Shaping a nanobody against an ASCH domain protein

The target is a bacterial ASCH domain-containing protein. Its binding site consists mostly of loops, including a tyrosine-rich stretch, with a few helix and strand residues alongside. The binder is a 126-residue nanobody with three binding loops, CDR1, CDR2 and CDR3. All structures and outcomes here come from computer prediction, and none has been confirmed by experiment.

Target sequence: MKTIEQYWKEFQAKNPCYLKEEQPHSYYYCDNKKDADECAELVVQGIKQATSTSVWWFKKFNEEFPVPGDLAVITNWEGLPKAIVKTTRVEIVKFKEITPEYAIIEGEGDKSLEYWKDVHWKYYSNEMKEHGEIPSEEMEIVCEYFETIG

Starting nanobody: QVQLVESGGGLVQAGGSLRLSCAASGRTDNLNAMGWFRQAQGKEREFVATIRFYKGKTYYTNSVKGRFTISRDDATNTVYLQMNSLKPEDTAIYYCAALRGGRGLPLTKEENYNYWGQGTQVTVSS

Backbone model:
């Protein structure tokens, strides 16, 4: 089993243009093992090419928006490295204005807009609940596009 | 597994300083952040400070901003909390915590931290 550090060093050896880059943040997607492992595999296959975080989250927790060129190591639920992704485009879009095309790019489930909205509404509801807030169709979403590079 | 060992606690007079250390060992390569929580007698444990390993961004609860500084030594997997201008209200057990975490987990919430030290007592006398 490779550590995150070993995985990153091997990637840098094969991709010298990244030799000066700091080891990126690593994480899994979703809030359970089954979905996290499935999302990681979708990223490995290049099927999942976007992720969607509410603007509310960035403001609530004083986090910076992603920018093109940002790197991350995607792990499975247990923290084992599966892929390296590079952010290619960032757009802010209202929840109600998310398109069927974007749902396909994010690549989860059956890739339908209905699936995307159901899953993300639940996700945003859960993260806001403990702060006494609820999502809105007008809420802004940071649509972070990425490509699998390792 | 990750093991966290705190040191540096003790008794100090108000206005004084202490430096806490937390050394991480075991499978530390996938840790994303380490930080400090504290629990005063009769109160709930509260967030104090954390440092994100990527880019070194630091986070502090408002009551310690300007007085406490969190830092990390990558070579030794050790995180430090420099506590200056200590007040009796800073008296607490200070716990080191480490987060491996999923995407979008708030760094200020104790339930998101996967590993915990046993705590070190800090007592600030007036």
């Amino acid at each position: 089993m490779k550590t995150i550090e070993q995985y990153w060093k091997e990637f840098q050896a094969k991709n010298p243009c990244y030799l000066k880059e700091e080891q990126p943040h690593s994480y899994y997607y979703c809030d359970n093992k089954k979905d996290a492992d499935e999302c990681a595999e979708l990223v490995v296959q290049g099927i999942k090419q976007a992720t969607s975080t509410s603007v509310w989250w960035f403001k609530k927790f004083n986090e910076e928006f992603p920018v093109p060129g940002d790197l991350a190591v995607i792990t499975n639920w247990e923290g084992l490295p599966k892929a390296i992704v590079k952010t290619t485009r960032v757009e802010i879009v209202k929840f109600k204005e998310i398109t069927p095309e974007y749902a396909i790019i994010e690549g989860e489930g059956d890739k339908s807009l209905e699936y995307w909205k159901d899953v993300h509404w639940k996700y945003y509801s859960n993260e806001m609940k403990e702060h006494g807030e609820i999502p809105s169709e007008e809420m802004e979403i940071v649509c972070e596009y990425f490509e699998t590079i390792g | 597994q990750v093991q966290l060992v705190e040191s540096g606690g003790g008794l100090v007079q108000a206005g004084g300083s202490l430096r806490l250390s937390c050394a991480a060992s075991g499978r530390t390569d996938n840790l994303n952040a380490m930080g400090w929580f504290r629990q005063a007698q009769g109160k709930e444990r509260e967030f104090v400070a954390t440092i994100r390993f990527y880019k070194g961004k630091t986070y502090y609860t408002n009551s310690v901003k300007g007085r406490f500084t969190i830092s990390r030594d990558d070579a030794t997997n050790t995180v430090y909390l420099q506590m200056n201008s200590l007040k009796p209200e800073d008296t607490a057990i200070y716990y080191c915590a480490a987060l491996r975490g999923g995407r979008g987990l708030p760094l200020t919430k104790e339930e998101n931290y996967n590993y915990w030290g046993q705590g070190t007592q800090v007592t600030v006398s007036s």

Numbering runs sequentially along each chain and follows no antibody scheme. Every substitution is in the binder, and each trial is compared with the template, meaning the best design so far.

The first trial puts lysine in place of Tyr54, tryptophan in place of Lys55 and threonine in place of Arg103. Tyr54 rests on target residues Glu22 to His25, and the Lys55 backbone hydrogen-bonds to that Glu22. Arg103 lies against the target's Tyr27 and Tyr29, hydrogen-bonds to its Tyr28 and Thr53, and pairs with its Glu144. Would predicted binding get stronger? No, it would weaken greatly. The variant has no reliable pose, so the cause is uncertain, though threonine is probably too short for arginine's job and lacks its charge.

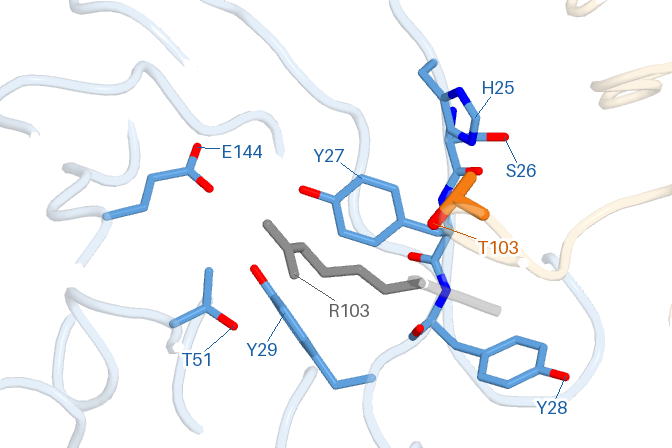
Threonine in place of Arg103, laid onto the earlier design's pose near target His25 to Tyr29, Thr51 and Glu144, with the old side chain gray, the new one orange and target residues blue. These views use one predicted model apiece and draw its polar contacts as dashes; the description keeps to bonds found in a majority of the models.

Next come leucine in place of Arg27, which grazes the target's Leu80, and lysine in place of Gly101, which grazes its Ser26 to Tyr28. Would this variant improve on the template? No, it is a large predicted setback. Again the model cannot place the binder with confidence, and the faint original contacts do not explain why.

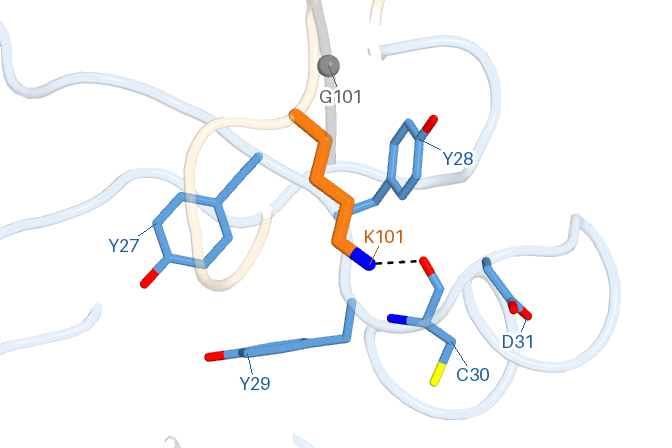
Lysine in place of Gly101, with target Tyr27 to Asp31.

With isoleucine in place of Asn30, a CDR1 residue that only brushes the target's Ile4, Ser26, Glu78 and Gly79, is predicted binding tightened or loosened? Tightened, by the look of it. Ile30 packs against the target's Gly79. Glycine leaves its backbone exposed, and a nonpolar side chain can probably cover it without the cost of stripping water from an amide. This variant becomes the template.

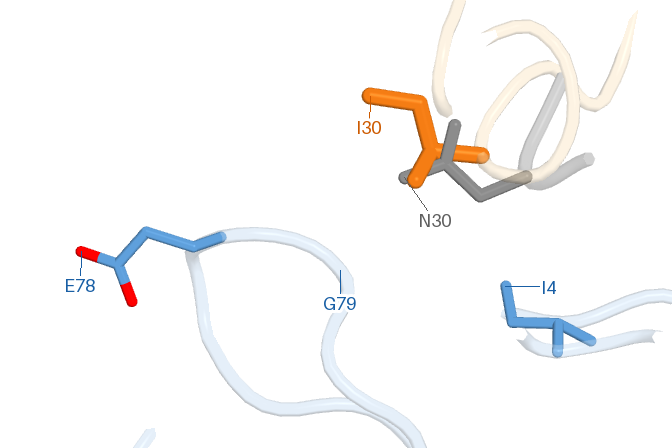
Isoleucine in place of Asn30, with target Ile4, Glu78 and Gly79.

In CDR3, take tryptophan in place of Arg100, tyrosine in place of Gly101 and phenylalanine in place of Gly102. Arg100 leans on the target's Tyr28 and hydrogen-bonds to its Trp77 backbone, while both glycines skim its tyrosine stretch. What does this do to predicted affinity? It reduces it. Trp100 contacts the target's Tyr28, Glu78 and Gly79, Tyr101 its Tyr28, and Phe102 its His25. CDR1 makes new contacts, but Ile30 leaves the target's Gly79 and Arg103 loses its backbone bond to the target's Tyr28. The added bulk may push the loop out of register.

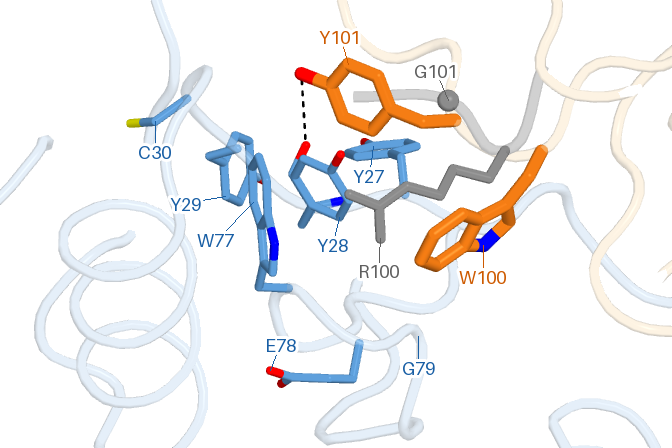
Tryptophan in place of Arg100 and tyrosine in place of Gly101, with target Tyr27 to Cys30 and Trp77 to Gly79.

Is a variant with alanine in place of Tyr59, which both hydrogen-bonds to and lies against the target's Glu63, predicted to bind more strongly? No, it appears to bind more weakly. Ala59 makes no lasting contact, and a new one between Arg103 and the target's Thr51 does not compensate. Since this substitution stands alone, the tyrosine evidently matters, probably through its ring and hydroxyl together.

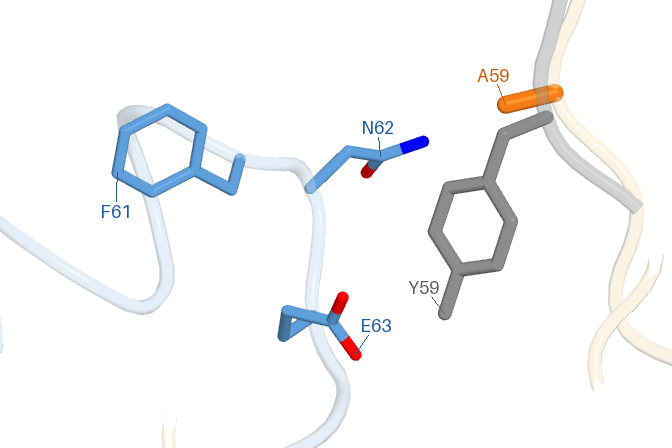
Alanine in place of Tyr59, with target Phe61, Asn62 and Glu63.

Suppose the binder carries threonine in place of Asn32, which hydrogen-bonds to the target's Ser26, and histidine in place of Arg52, which forms a salt bridge with its Glu63. Would modelled binding get stronger? No, it would become much weaker. Thr32 sits against the target's His25, and His52 hardly reaches that same residue. CDR3 gains some packing, but losing the hydrogen bonding and the charge pair likely outweighs it.

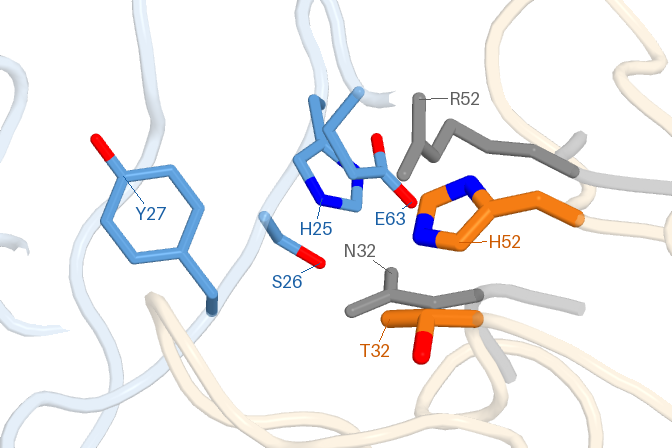
Threonine in place of Asn32 and histidine in place of Arg52, with target His25, Ser26, Tyr27 and Glu63.

Now consider proline in place of Gly101, asparagine in place of Gly104 and threonine in place of Leu105. The Gly104 backbone hydrogen-bonds to the target's Trp57, while the other two make only glancing contact around its Tyr28. Would this be a better design than the template? Yes, a predicted improvement. Asn104 keeps the backbone bond, packs against the target's Thr53 and Trp57, and hydrogen-bonds to that threonine. Pro101 and Thr105 remain marginal, while Arg100 gains contact with the target's Glu78. A small amide meeting a hydroxyl is a plausible source of the gain, though the trial does not isolate it. All three substitutions go forward.

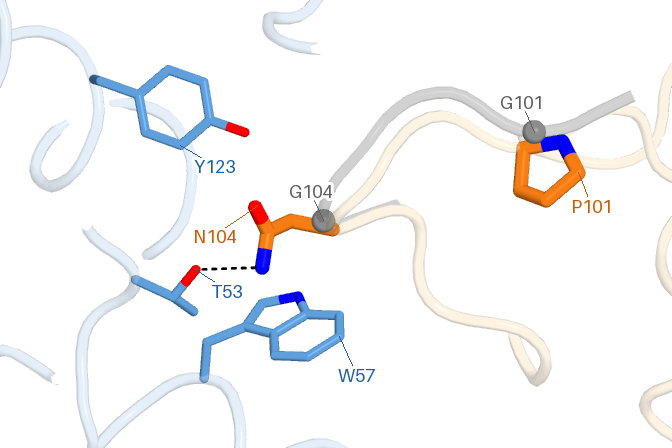
Asparagine in place of Gly104 and proline in place of Gly101, with target Thr53, Trp57 and Tyr123.

The next variant has leucine in place of Arg52 and serine in place of Gly102. Arg52 here bonds to and packs against the target's His25 as well as pairing with its Glu63, and Gly102 skims its Tyr27 and Tyr28. Is predicted binding tightened or loosened? Greatly loosened, it seems. Leu52 keeps only the packing, Ser102 meets the target's Tyr28, and Asn104 loses its backbone bond to the target's Trp57. As with histidine, the missing salt bridge is a likely contributor.

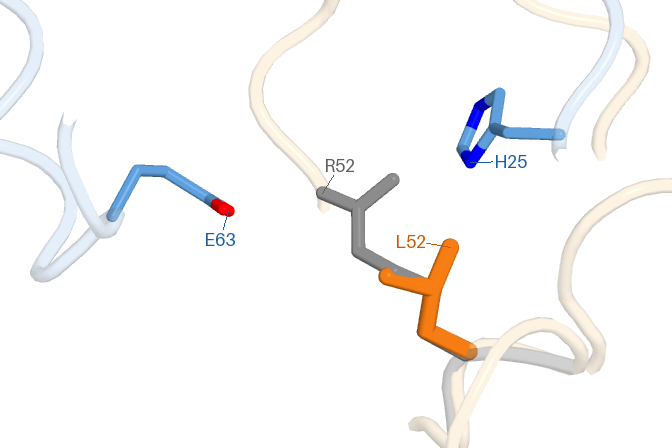
Leucine in place of Arg52, with target His25 and Glu63.

What happens to predicted affinity with arginine in place of both Tyr54, which rests on the target's Pro24 and His25, and Lys55, which grazes its Glu22? It falls. Arg54 lies along all three target residues and adds a backbone bond to His25, Arg55 stays peripheral, and Arg100 loses contact with the target's Glu78. The contacts give no clear explanation, although a flexible chain may fit this surface less well than a flat ring.

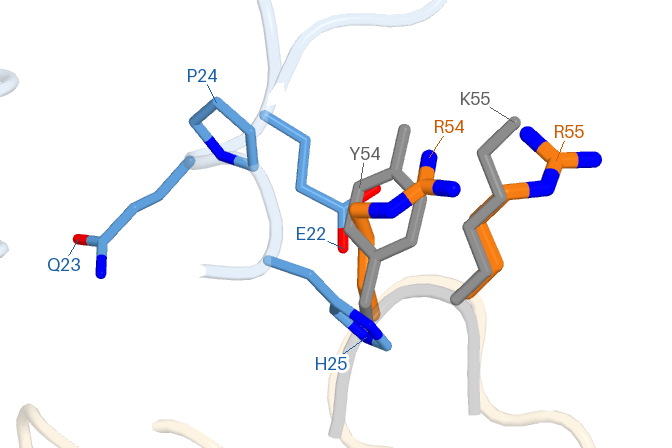
Arginine in place of Tyr54 and Lys55, with target Glu22 to His25.

Take alanine in place of Tyr54, the ring on the target's Pro24 and His25, with phenylalanine in place of Gly102, which skims its Tyr27 and Tyr28. Is this variant predicted to bind more strongly? No, it appears to bind far more weakly. Ala54 keeps only the His25 contact, while Phe102 reaches the target's Tyr28, Cys30, Asp31 and Tyr123. Uncovering the proline may be costly, the new ring may strain CDR3, or both.

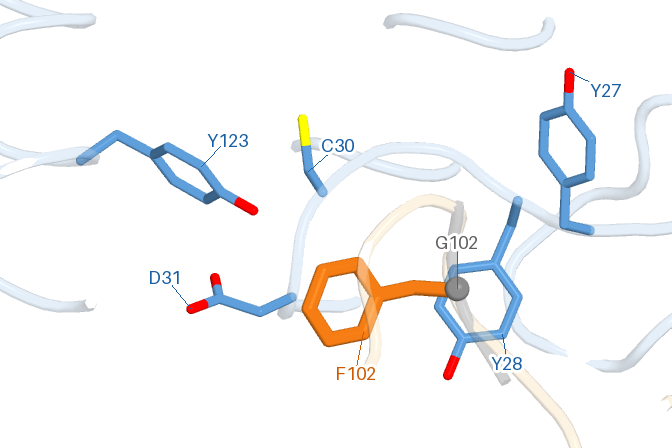
Phenylalanine in place of Gly102, with target Tyr27, Tyr28, Cys30, Asp31 and Tyr123.

If the binder had leucine in place of Phe53, which brushes the target's Glu22, and glycine in place of Pro101, which brushes its Ser26 to Tyr28, would predicted binding get stronger? Yes, it would. Leu53 has no lasting target contact, and Gly101 remains marginal. Elsewhere, Arg100 trades the target's Trp77 and Glu78 for a hydrogen bond to its Thr75, Lys57 settles against its Asn62, and Asp29 leaves its Thr3. The benefit seems indirect, perhaps from how the loops sit. This becomes the template, with glycine restored at position 101.

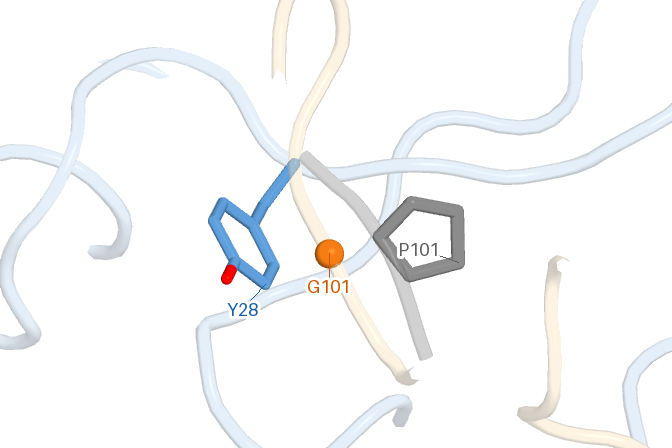
Glycine in place of Pro101, with target Tyr28.

Another trial puts threonine in place of Asp29, which hydrogen-bonds to the target's Ile4 backbone, and methionine in place of Gly101, which lightly touches its Tyr27 and Tyr28. Would it improve on the template? No, the prediction is a large setback. Met101 packs against the target's Ile4, Ser26 and Tyr28 and gains a backbone bond to that tyrosine. However, Thr29 loses the Ile4 bond, Asn32 loses its bond to the target's Ser26 backbone, and Arg100 switches back to the target's Trp77. Loosened CDR1 anchoring may outweigh the new packing.

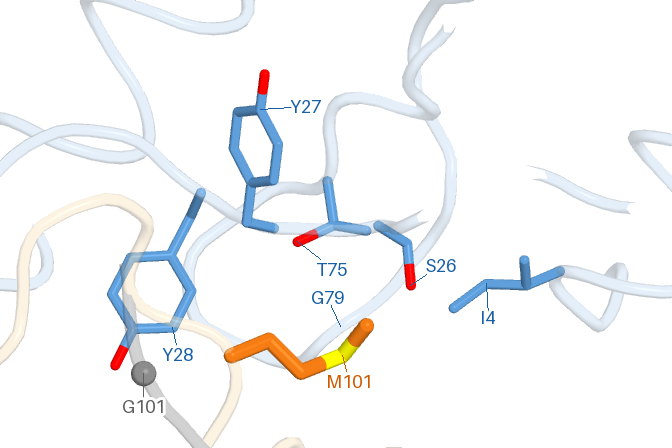
Methionine in place of Gly101, with target Ile4, Ser26 to Tyr28, Thr75 and Gly79.

Consider proline in place of Ile30, arginine in place of Lys55 and leucine in place of Asn104. The old residues respectively cover the target's Gly79, graze its Glu22, and engage its Thr53 and Trp57. Is modelled binding tightened or loosened? Much loosened, by the look of it. Pro30 adds contact with the target's Ile4, Arg55 bonds to its Glu22 and pairs with its Asp70, and Leu104 extends to its Tyr123. Yet leucine cannot hydrogen-bond to Thr53, a role Arg103 picks up, while Asp29 and Arg100 lose their bonds to the target's Ile4 and Thr75. These polar losses may matter more than the gains.

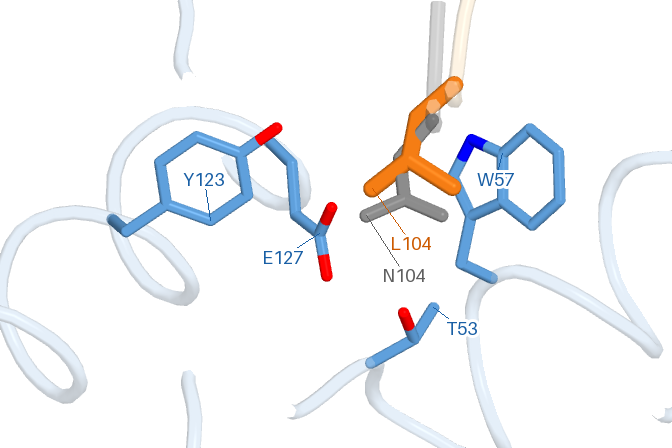
Leucine in place of Asn104, with target Thr53, Trp57, Tyr123 and Glu127.

Now take tyrosine in place of Gly102, serine in place of Asn104 and tyrosine in place of Thr105. The Gly102 backbone bonds to the target's Tyr28, Asn104 holds its Thr53 and Trp57, and Thr105 brushes that tryptophan. What does this do to predicted affinity? It reduces it sharply. Tyr102 packs along the target's Tyr28 to Cys30 and bonds to its Tyr123, and Tyr105 meets its Asp31. But the glycine's backbone bond is gone, Ser104 misses the target's Thr53, and Arg103 and Lys109 lose packing on its Tyr29 and Phe61. The rings may displace a closely fitted loop.

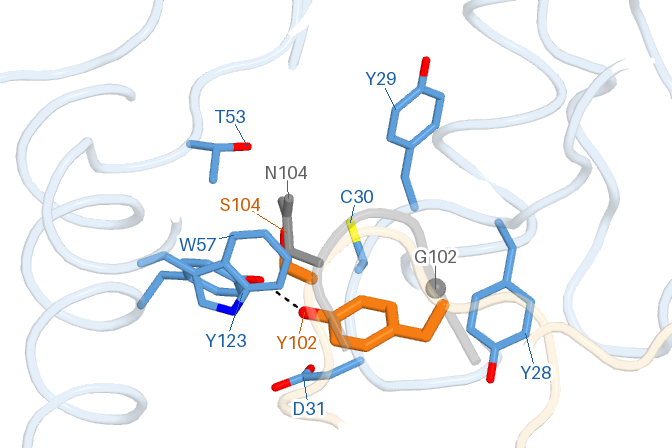
Serine in place of Asn104 and tyrosine in place of Gly102, with target Tyr28 to Asp31, Thr53, Trp57 and Tyr123.

With tyrosine in place of Arg100, which hydrogen-bonds to the target's Ser26 and Thr75 and leans on its Tyr28, is the binder predicted to bind more strongly? No, it appears comparable. Tyr100 keeps the Thr75 bond and Tyr28 packing, and exchanges the target's Ser26 for its Gly79. Reach and hydrogen bonding seem to count for more than charge here. The template keeps arginine.

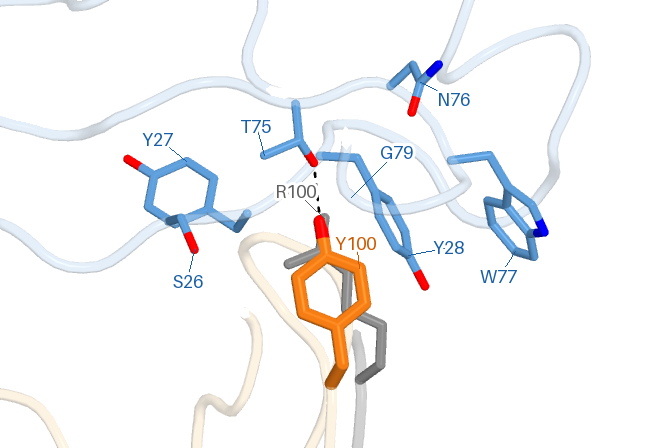
Tyrosine in place of Arg100, with target Ser26 to Tyr28, Thr75 to Trp77 and Gly79.

Suppose the binder has serine in place of Tyr54, which covers the target's Pro24 and His25, and arginine in place of Tyr59, which holds its Glu63. Would predicted binding get stronger? No, it would weaken greatly. Ser54 hydrogen-bonds to His25 but leaves Pro24. Arg59 forms a salt bridge with Glu63 and bonds to the target's backbone at Phe61 and Asn62, while Lys109 loses contact with that phenylalanine. New polar bonds apparently cannot replace the fit of the rings.

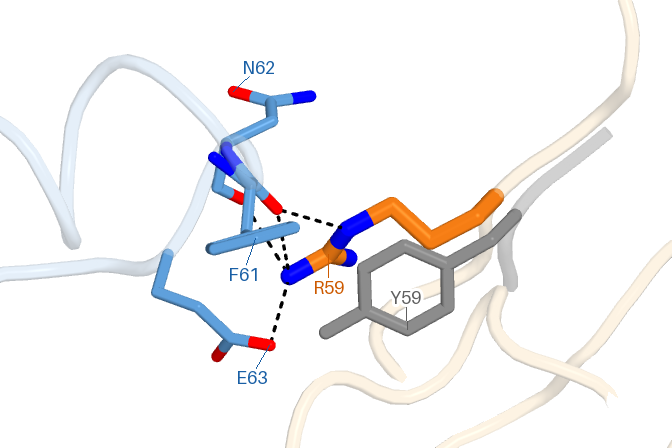
Arginine in place of Tyr59, with target Phe61, Asn62 and Glu63.

The best design overall carries isoleucine in place of Asn30, leucine in place of Phe53, asparagine in place of Gly104 and threonine in place of Leu105. It is predicted to bind far better than the starting nanobody, with a confidently modelled interface.

Final nanobody: QVQLVESGGGLVQAGGSLRLSCAASGRTDILNAMGWFRQAQGKEREFVATIRLYKGKTYYTNSVKGRFTISRDDATNTVYLQMNSLKPEDTAIYYCAALRGGRNTPLTKEENYNYWGQGTQVTVSS

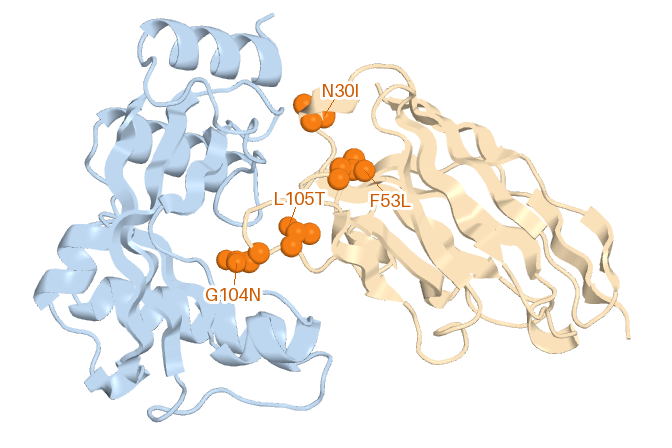
The whole final complex, with the target pale blue, the binder pale orange and side chains that differ from the start shown as orange spheres.

The predictions favor a CDR3 that lies close along the target's Tyr27 to Tyr29. That means glycine at 102, little bulk at 101, and a long, positive Arg103 reaching the target's Glu144. Position 100 accepts arginine or tyrosine, and a small amide at 104 suits the target's Thr53 and Trp57. The binder's Pro106 and Lys109 rest on the target's Phe61, with the lysine also pairing with its Glu130, though neither is varied here.

In CDR2, the predictions favor tyrosine at 54 over the target's Pro24 and His25, and Arg52 and Tyr59 together on its Glu63. In CDR1, they favor nonpolar Ile30 against the target's Gly79, with Asp29 and Asn32 bonding to its backbone at Ile4 and Ser26. Only positions 30, 59 and 100 are tested singly, so the other preferences are less certain. The models argue against crowding positions 101 and 102, removing the CDR2 tyrosines or the charge at 52, and trading established hydrogen bonds for extra packing.